# Redesigning an antibody against a helical phage-domain surface

An arginine, long and positively charged, sits among the leucine, glutamine and glutamate of a helical surface on a conserved phage C-terminal domain-containing protein from Lactobacillus helveticus. This protein, possibly represented here by a single domain, is the target, and the binder is an antibody Fv. Every structure and binding effect described here is computed, not measured.

Target sequence: AYNGFNLDYQVDQLHKMLNSKTGKHYPITNQRPLIEQRLKEGFTLYDFEKAIDYLIQHQQEISLNDLIVHLPDYLNKINSN

Starting antibody: VH: EVQLVESGGGLVQPGGSLRLSCEASEITLKYYGSNWVRQAPGKGLEWVSIIFYRGVTTYADSVKGRFTISRDNSKNTMYLQMNSLRAEDTAVYYCARGKGLFYLKFWGQGTLVTVSS VL: QSVLTQPPSVSAAPGQKVTISCSGSSSNIGGNYVSWYQQLPGTAPKLLIYDDSNRPSGIPDRFSGSKSGTSATLGITGLQTGDEADYYCGTWDFSLDTGVFGGGTKLTVL

Predicted starting complex, target first:
Amino acid sequence: AYNGFNLDYQVDQLHKMLNSKTGKHYPITNQRPLIEQRLKEGFTLYDFEKAIDYLIQHQQEISLNDLIVHLPDYLNKINSN
Amino acid sequence: EVQLVESGGGLVQPGGSLRLSCEASEITLKYYGSNWVRQAPGKGLEWVSIIFYRGVTTYADSVKGRFTISRDNSKNTMYLQMNSLRAEDTAVYYCARGKGLFYLKFWGQGTLVTVSS
Amino acid sequence: QSVLTQPPSVSAAPGQKVTISCSGSSSNIGGNYVSWYQQLPGTAPKLLIYDDSNRPSGIPDRFSGSKSGTSATLGITGLQTGDEADYYCGTWDFSLDTGVFGGGTKLTVL
């Protein structure tokens, strides 16, 4: 229960950050388990933030599924310069 | 081109121990999870364990308490410490790394572990 | 006793089409992406399909994947003798907190 609350909070914070940075209103209900899995793997809100910023810099639109599924790829690209 | 190379397989008696290694040729896999997958002779694939980017680990029930996955990032190497080995642990052990929410893009050639008296 | 259920074997003639099913549950296929692997005799598995339906570079378009509910399907058209292999579905199970594979399907091209 406590861990579930913490994950829900982090997903909500990611959702708010994504909407704020993009100016959009992403539906997120179907993606919550996937986001939770990334968080359980040890990825952080900061990791997502870096990927979102990278995508904004290089693309006009973010696919939420692509962000979640390919988060490691985006982070590798950022670090490889 | 990413290469994963397993080593450390061999013949061991029941109750024995063995440590497998998997060395990666590229550091651009930093954020991917590192998996062990095994295949008993004539049988299907069985997922064994993963160590995620930040060190979180999970294991198949069949190996919990006996196997420990670890890594040394300075050597681009992960390990599988196998203790209290049983005949049913006999298999080819593959290391594999994924790019998504569990799909294994990169596979090594496998290393054979035989547990026999 | 694989968590994911596949038929043990399928067969068809060269040039024909086969499908290979993979049945799971809401804790795996129903809530996560599915991948498919080809294992030629004596070799390591190779990724064939990821994210339910996408092909990695180098995989011909006669291989396809789809998903409906808690079931996934691999389709292979234009069968060639080189397609004789074992095929596995795989995904992450959120309840077990593990990777899971199907039991594998042997494809024979007659």

The prefixes H: and L: mark the antibody's heavy and light chains, each numbered sequentially. Residues without a prefix belong to the target. Each design is built from and compared with the reference, the best design so far, which at first is the starting antibody.

## Design 1: H:Y31I, H:Y32P, L:D97S

Once these mutations are adopted, the antibody is predicted to bind more loosely. In CDR-H1, H:Y31 lies against P72, L75, N76 and N79, while H:Y32 covers P72 and hydrogen-bonds to D73. Isoleucine only grazes N76, and proline keeps just the P72 contact. In CDR-L3, serine gives up the salt bridge from L:D97 to K40. Any of these losses could contribute, and the reference stays.

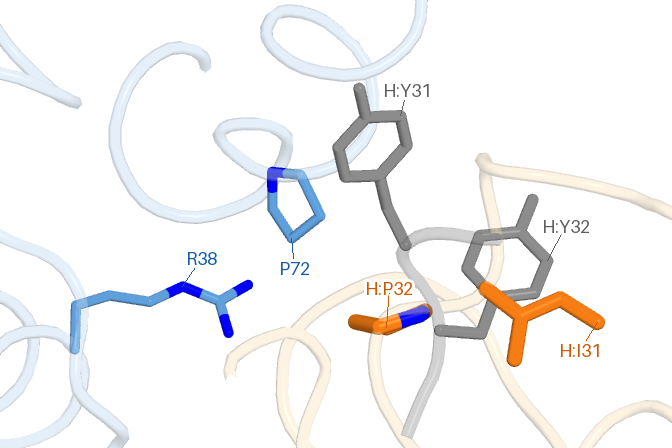
H:Y31I and H:Y32P near R38 and P72, with the old binder laid onto the new pose; old side chains are gray, new ones orange and target residues blue. Here and below, any dashes link polar atoms that lie close in one sampled model; the discussion ignores those that don't recur across predictions.

## Design 2: H:Y31N, H:F52L, H:Y103Q

Predicted binding under these mutations is severely impaired. Three rings disappear: H:Y31 from the P72 patch, H:F52 in CDR-H2 from E41, and H:Y103 in CDR-H3 from the fringe of H70. The variant cannot be placed reliably on the target, so its contacts are unknown and it is discarded.

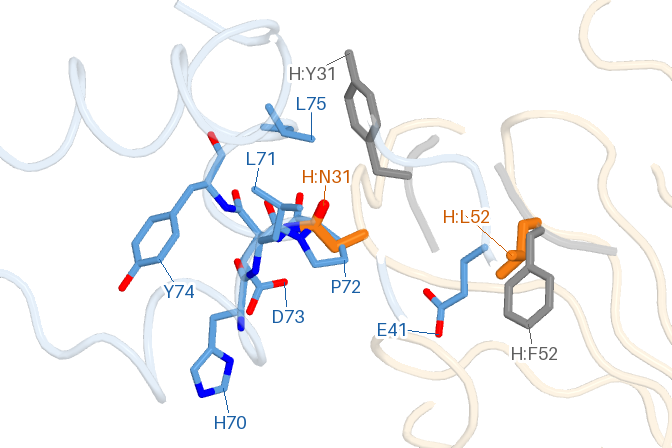
H:Y31N and H:F52L overlaid on the reference pose, near E41, P72 and L75.

## Design 3: H:Y32K, H:F52M, H:Y103R

Modelled with the target, this variant is seemingly a far weaker binder. Lysine might in principle pair with D73, but neither it nor methionine offers the flat face that the original rings present to P72 and E41. Arginine adds further charge near H70. No dependable complex emerges to separate these effects.

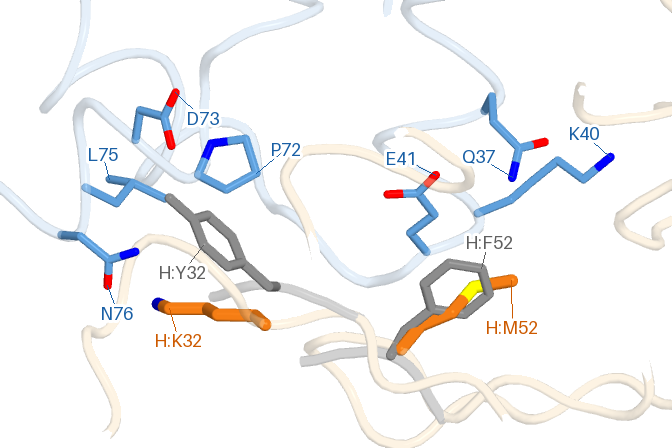
H:Y32K and H:F52M overlaid on the reference pose, near E41, P72 and D73.

## Design 4: H:K30D, H:R54Y, H:Y103F

Introduce these mutations and the prediction is a steep decline in binding. In the reference, H:R54 of CDR-H2 rests on G42 and forms a salt bridge with D47, which neutral tyrosine cannot reproduce. H:K30D reverses a charge that has no regular target partner, and H:Y103F removes a peripheral hydroxyl. The new binding mode is too uncertain to assign a cause.

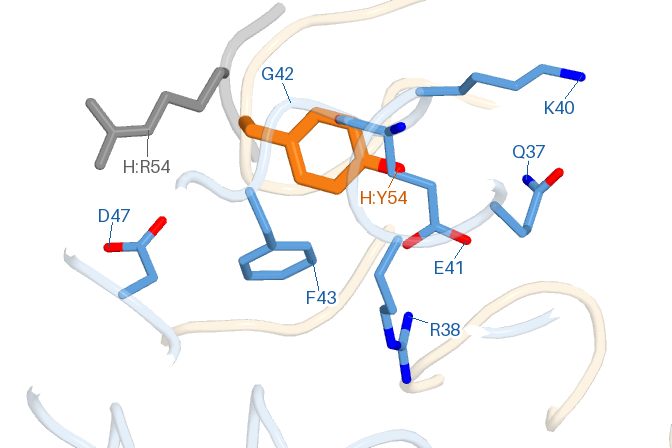
H:R54Y overlaid on the reference pose, near G42, F43 and D47.

## Design 5: L:F94T

L:F94T is predicted to leave the antibody less able to bind. The CDR-L3 phenylalanine lies against Q37, whereas the smaller threonine only brushes Q37 and K40. The L:D97 salt bridge and the hydrogen bond from the H:G100 backbone to R38 also vanish. This lone mutation suggests that the ring helps seat the surrounding interface, and the reference keeps it.

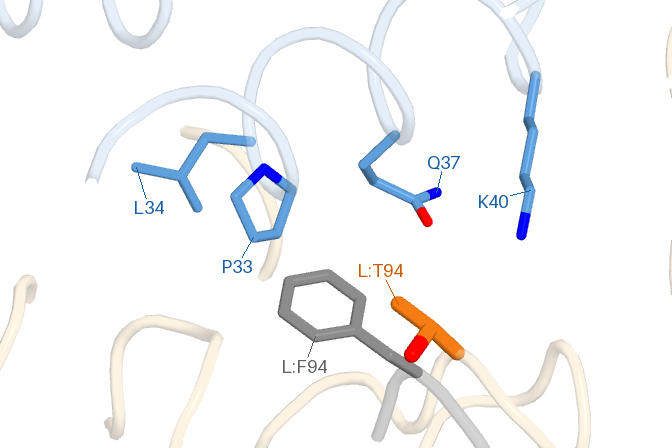
L:F94T beside P33, L34, Q37 and K40.

## Design 6: H:F52K, H:R54T, L:W92L

With these mutations, the antibody is expected to bind much more loosely. Lysine could complement E41 but replaces the ring resting there, threonine has no charge to offer D47, and leucine has less surface than the CDR-L3 tryptophan for covering Q37. Without a trustworthy model of the complex, these remain possible explanations.

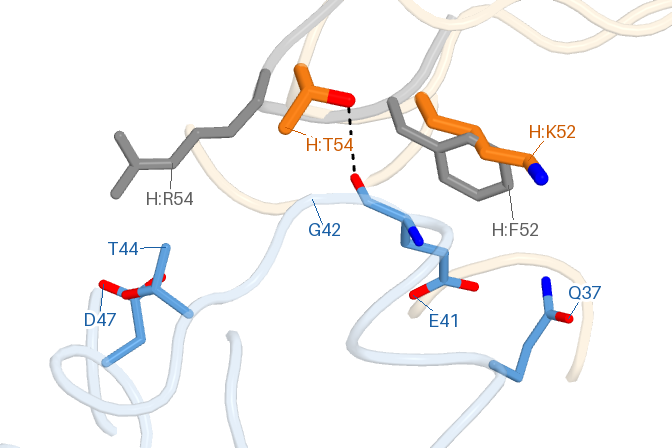
H:R54T and H:F52K near E41, G42 and D47.

## Design 7: H:R54K, H:Y103F, L:D51G

Computed binding is essentially preserved. Lysine stays against G42 but loses the D47 salt bridge, H:F103 meets V69, and glycine abandons the faint CDR-L2 contacts with V69 and H70. H:K99 takes over the backbone hydrogen bond to R38 from H:G100 and engages H70 and P72, while H:L101 leaves L34 and the K40 salt bridge opens. Gains may offset losses, so the D47 pairing seems dispensable in this setting. The reference is unchanged.

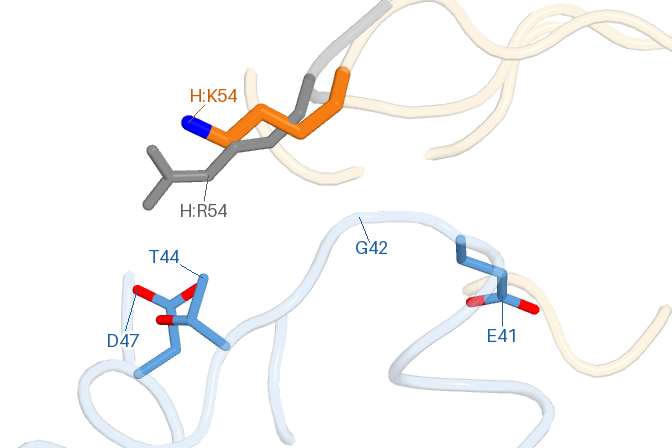
H:R54K beside E41, G42, T44 and D47.

## Design 8: H:Y53F, H:G100L, L:F94A

This variant appears in the modelling to be a much weaker binder. H:Y53, which lies against F43, loses its hydroxyl, and position L:94 loses its ring. Leucine adds bulk where the H:G100 backbone approaches R38 and could distort CDR-H3, although the variant's placement is too doubtful to show this.

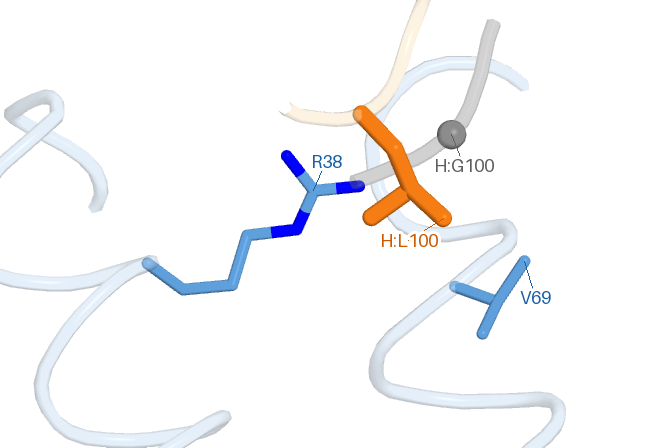
H:G100L near R38 and V69.

## Design 9: H:Y32V, L:Y33N, L:W92L

These mutations bring a predicted decline in binding. Valine holds neither P72 nor D73. In CDR-L1, L:Y33 hydrogen-bonds to N65 and covers V69, but the shorter asparagine only skims V69. Leucine at L:92 still meets Q37, so the two lost tyrosines are the likelier cause. The reference stands.

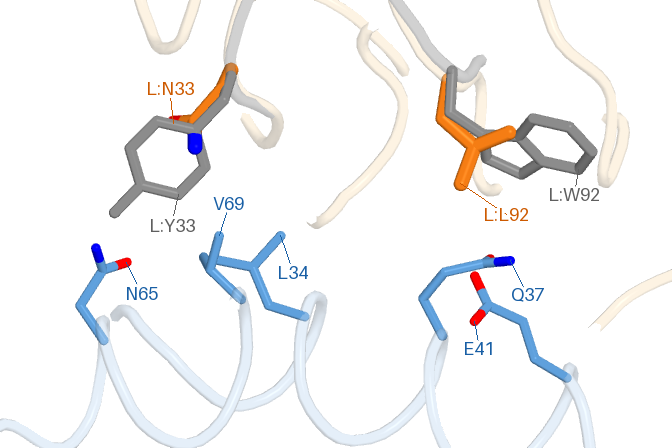
L:Y33N and L:W92L near Q37, N65 and V69.

## Design 10: H:Y31F

H:Y31F is thought to leave the antibody about as able to bind as before. Phenylalanine cannot make the tyrosine's hydrogen bond to N79, yet it still lies against P72, L75, N76 and N79. Elsewhere, L:F94 gains L34 and the K40 salt bridge lapses. The ring evidently matters more than the hydroxyl, consistent with designs 1 and 2. With no gain, tyrosine stays.

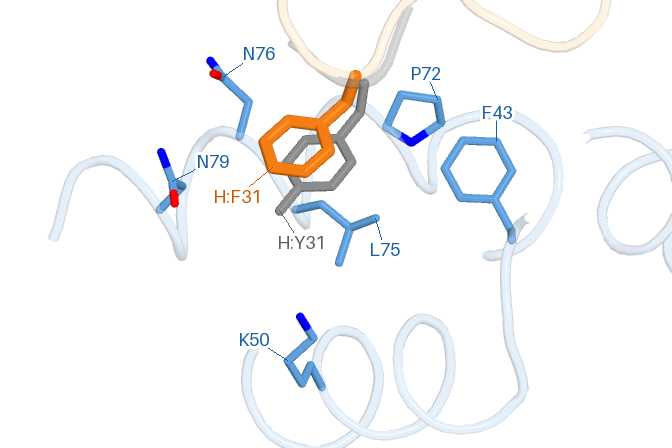
H:Y31F beside P72, L75, N76 and N79.

## Design 11: H:F52S, L:Y33R, L:F94S

Once these mutations are made, the modelled antibody binds more loosely. H:S52 still touches E41 and hydrogen-bonds to its backbone. L:R33 keeps the N65 hydrogen bond but trades V69 for L34, while L:S94 loses hold of the target. H:K99, H:G100, H:L101 and L:D97 shift their contacts as in design 7. The new polar contacts apparently fail to repay the loss of three rings.

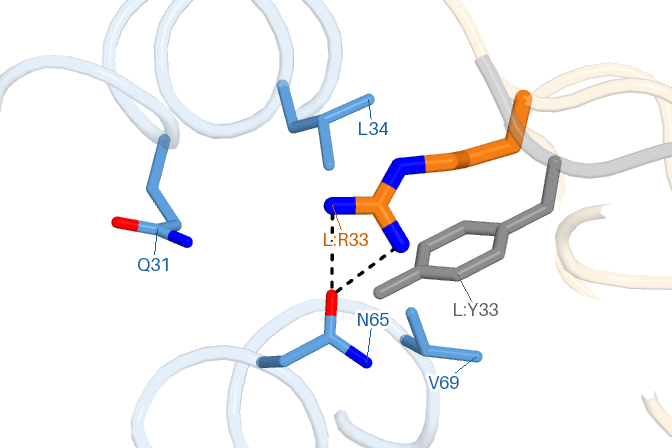
L:Y33R near L34, N65 and V69.

## Design 12: H:F52L, L:F94A, L:D97T

Binding is predicted to be greatly impaired. These mutations take the rings away from E41 and Q37 and the negative charge away from K40, all along one helix. No credible arrangement is found for the complex. L:F94A may contribute, given design 5, but its share cannot be isolated.

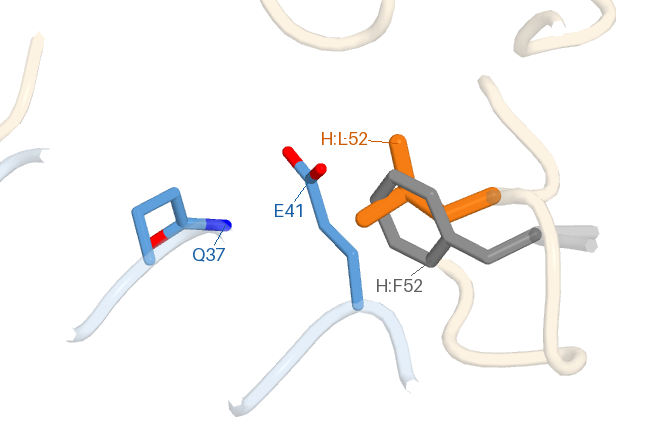
H:F52L near Q37 and E41.

## Design 13: H:L29F, H:F52Y, H:V56I

Modelled in complex with the target, this variant is seemingly a stronger binder. Tyrosine keeps a ring against E41 and adds a hydroxyl suited to polar surroundings. H:F29 just reaches N76, where leucine made no lasting contact, and H:I56 exchanges valine's contact with E41 for glancing ones with K40, E41 and G42. L:W92 loses its Q37 contact and the K40 salt bridge opens, so the contacts do not readily explain the gain. All three mutations enter the new reference.

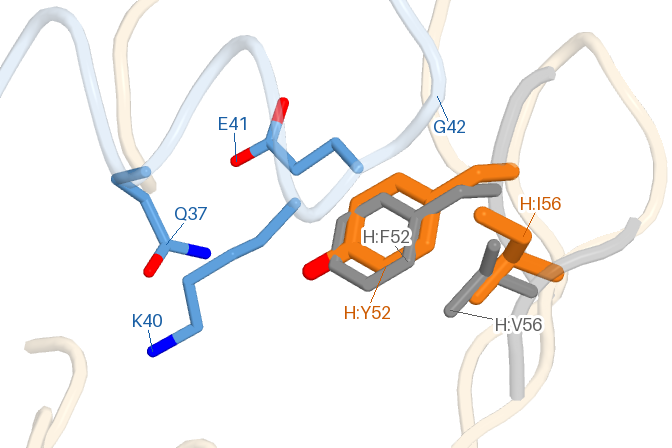
H:V56I and H:F52Y beside K40, E41 and G42.

## Design 14: H:Y52N, H:G100K, L:G31Y

Introduce this trio and computed binding falls sharply. Asparagine removes the ring from E41, lysine puts positive charge where H:G100 bonds to the positive R38, and tyrosine replaces a CDR-L1 glycine that grazes L34. Repulsion or crowding is plausible, but the structure is too uncertain to confirm either.

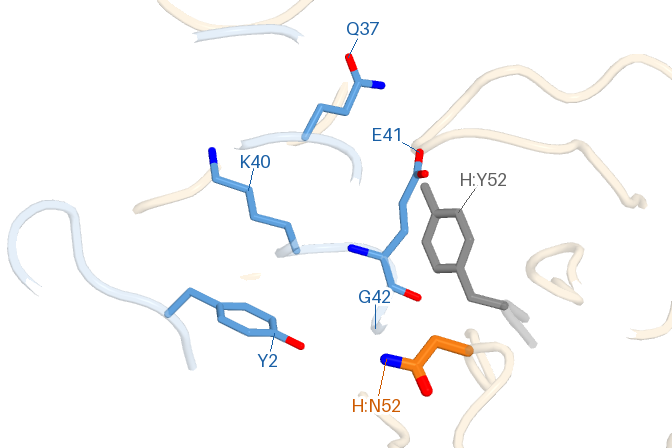
H:Y52N near Q37, K40, E41 and G42.

## Design 15: H:Y52L, H:R54E, H:L101I

These mutations are expected to leave the antibody far less able to bind. H:R54 bonds to the G42 backbone and pairs with D47, which glutamate would tend to repel. Isoleucine reshapes the CDR-H3 side chain nestled among L34, R38, I68 and V69, and leucine again replaces the ring at E41. The variant settles into no reliable orientation.

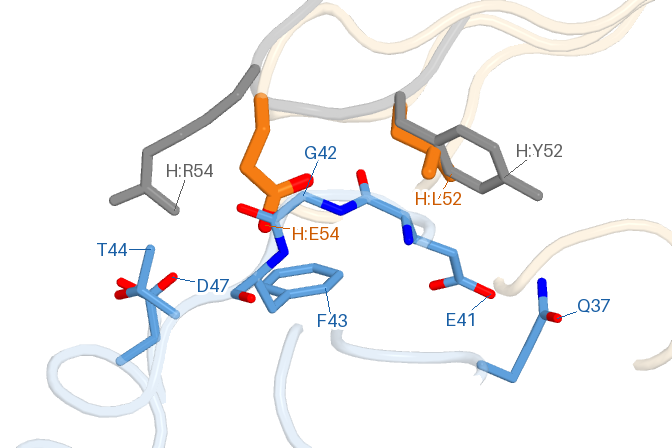
H:R54E and H:Y52L overlaid on the reference pose, near E41, G42 and D47.

## Design 16: H:Y52D, H:K99Y, L:D51L

With this set adopted, the antibody is predicted to bind far more loosely. Aspartate brings negative charge toward E41, tyrosine removes the salt bridge that H:K99 makes with D73 in the current reference, and leucine alters a marginal contact with V69. No convincing complex is obtained, and the design 13 reference remains.

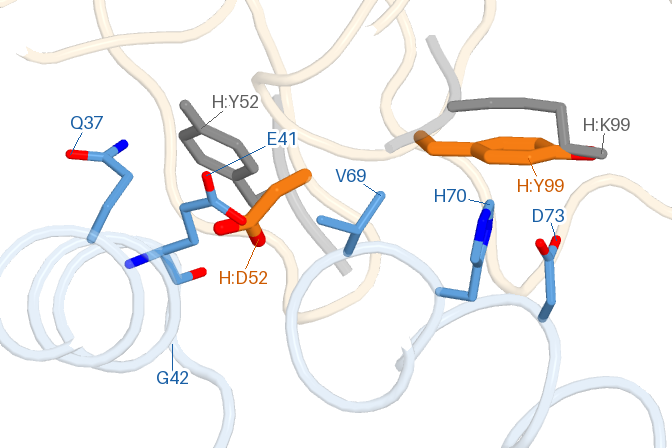
H:K99Y and H:Y52D overlaid on the reference pose, near E41, H70 and D73.

## Design 17: H:K30R, H:K99D, L:N32L

Predicted binding under these mutations is improved. In CDR-L1, leucine settles against L34, which asparagine only brushed, making a natural hydrophobic pair. H:R30, like the lysine before it, has no consistent partner. H:D99 replaces the D73 salt bridge with an apparently unfavorable pairing of like charges.

Elsewhere, H:Y32 gains a hydrogen bond to N76 and H:Y53 reaches L75, while H:R54 nears the positive K50, H:L101 leaves V69 and L:F94 leaves Q37. The new contacts may outweigh these costs, though no single mutation can be credited. All three are carried forward.

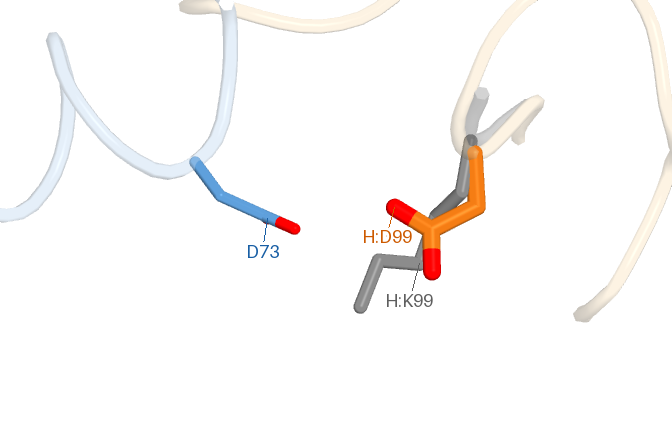
H:K99D beside D73.

## Design 18: H:Y103K

The H:Y103K variant is, by computation, a stronger binder. Tyrosine only skirts H70, lysine makes no persistent target contact, and H:Y32 loses some contact with N76. The gain belongs to this mutation, but the contacts do not explain it. The variant becomes the reference.

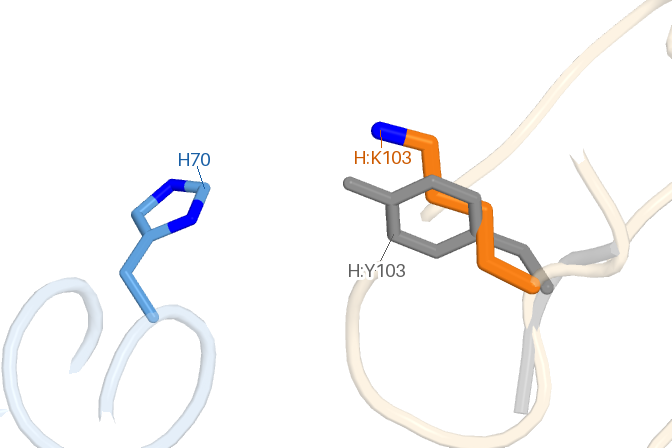
H:Y103K near H70.

## The resulting antibody

Design 18 is the best overall, with a confidently modelled interface and predicted binding far better than at the start. It carries H:L29F, H:K30R, H:F52Y, H:V56I, H:K99D, H:Y103K and L:N32L.

Final sequence: VH: EVQLVESGGGLVQPGGSLRLSCEASEITFRYYGSNWVRQAPGKGLEWVSIIYYRGITTYADSVKGRFTISRDNSKNTMYLQMNSLRAEDTAVYYCARGDGLFKLKFWGQGTLVTVSS VL: QSVLTQPPSVSAAPGQKVTISCSGSSSNIGGLYVSWYQQLPGTAPKLLIYDDSNRPSGIPDRFSGSKSGTSATLGITGLQTGDEADYYCGTWDFSLDTGVFGGGTKLTVL

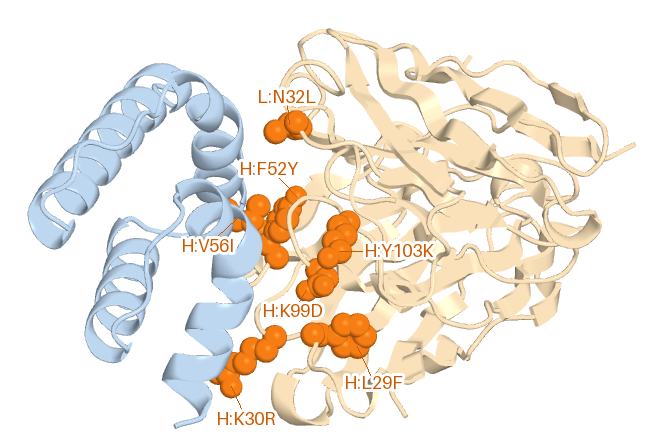
The whole final complex, with the target pale blue, the binder pale orange and side chains that differ from the start as orange spheres.

## What this target wants

The predictions favor aromatic rings spread across the helical surface. H:31 suits tyrosine or phenylalanine over P72, L75, N76 and N79. Tyrosines at H:32, H:53 and L:33 serve D73, F43 and N65, respectively. Position H:52 appears to want a ring against E41: every design without one fares worse, although each also carries other mutations. Phenylalanine at L:94 is preferred to threonine, and L:W92 covers and hydrogen-bonds to Q37 in the final model.

The best design also places leucines at H:101 and L:32 against L34, with H:L101 reaching R38 too. It retains a positive residue at H:54 near D47 and glycine at H:100, and it benefits from lysine at H:103 for reasons that remain unclear.

Salt bridges seem more negotiable, since those to K40, D47 and D73 each disappear in a design predicted to bind at least as well. The predictions chiefly warn against stripping the contacting rings and, less conclusively, against adding bulk at H:100 or removing the positive charge at H:54.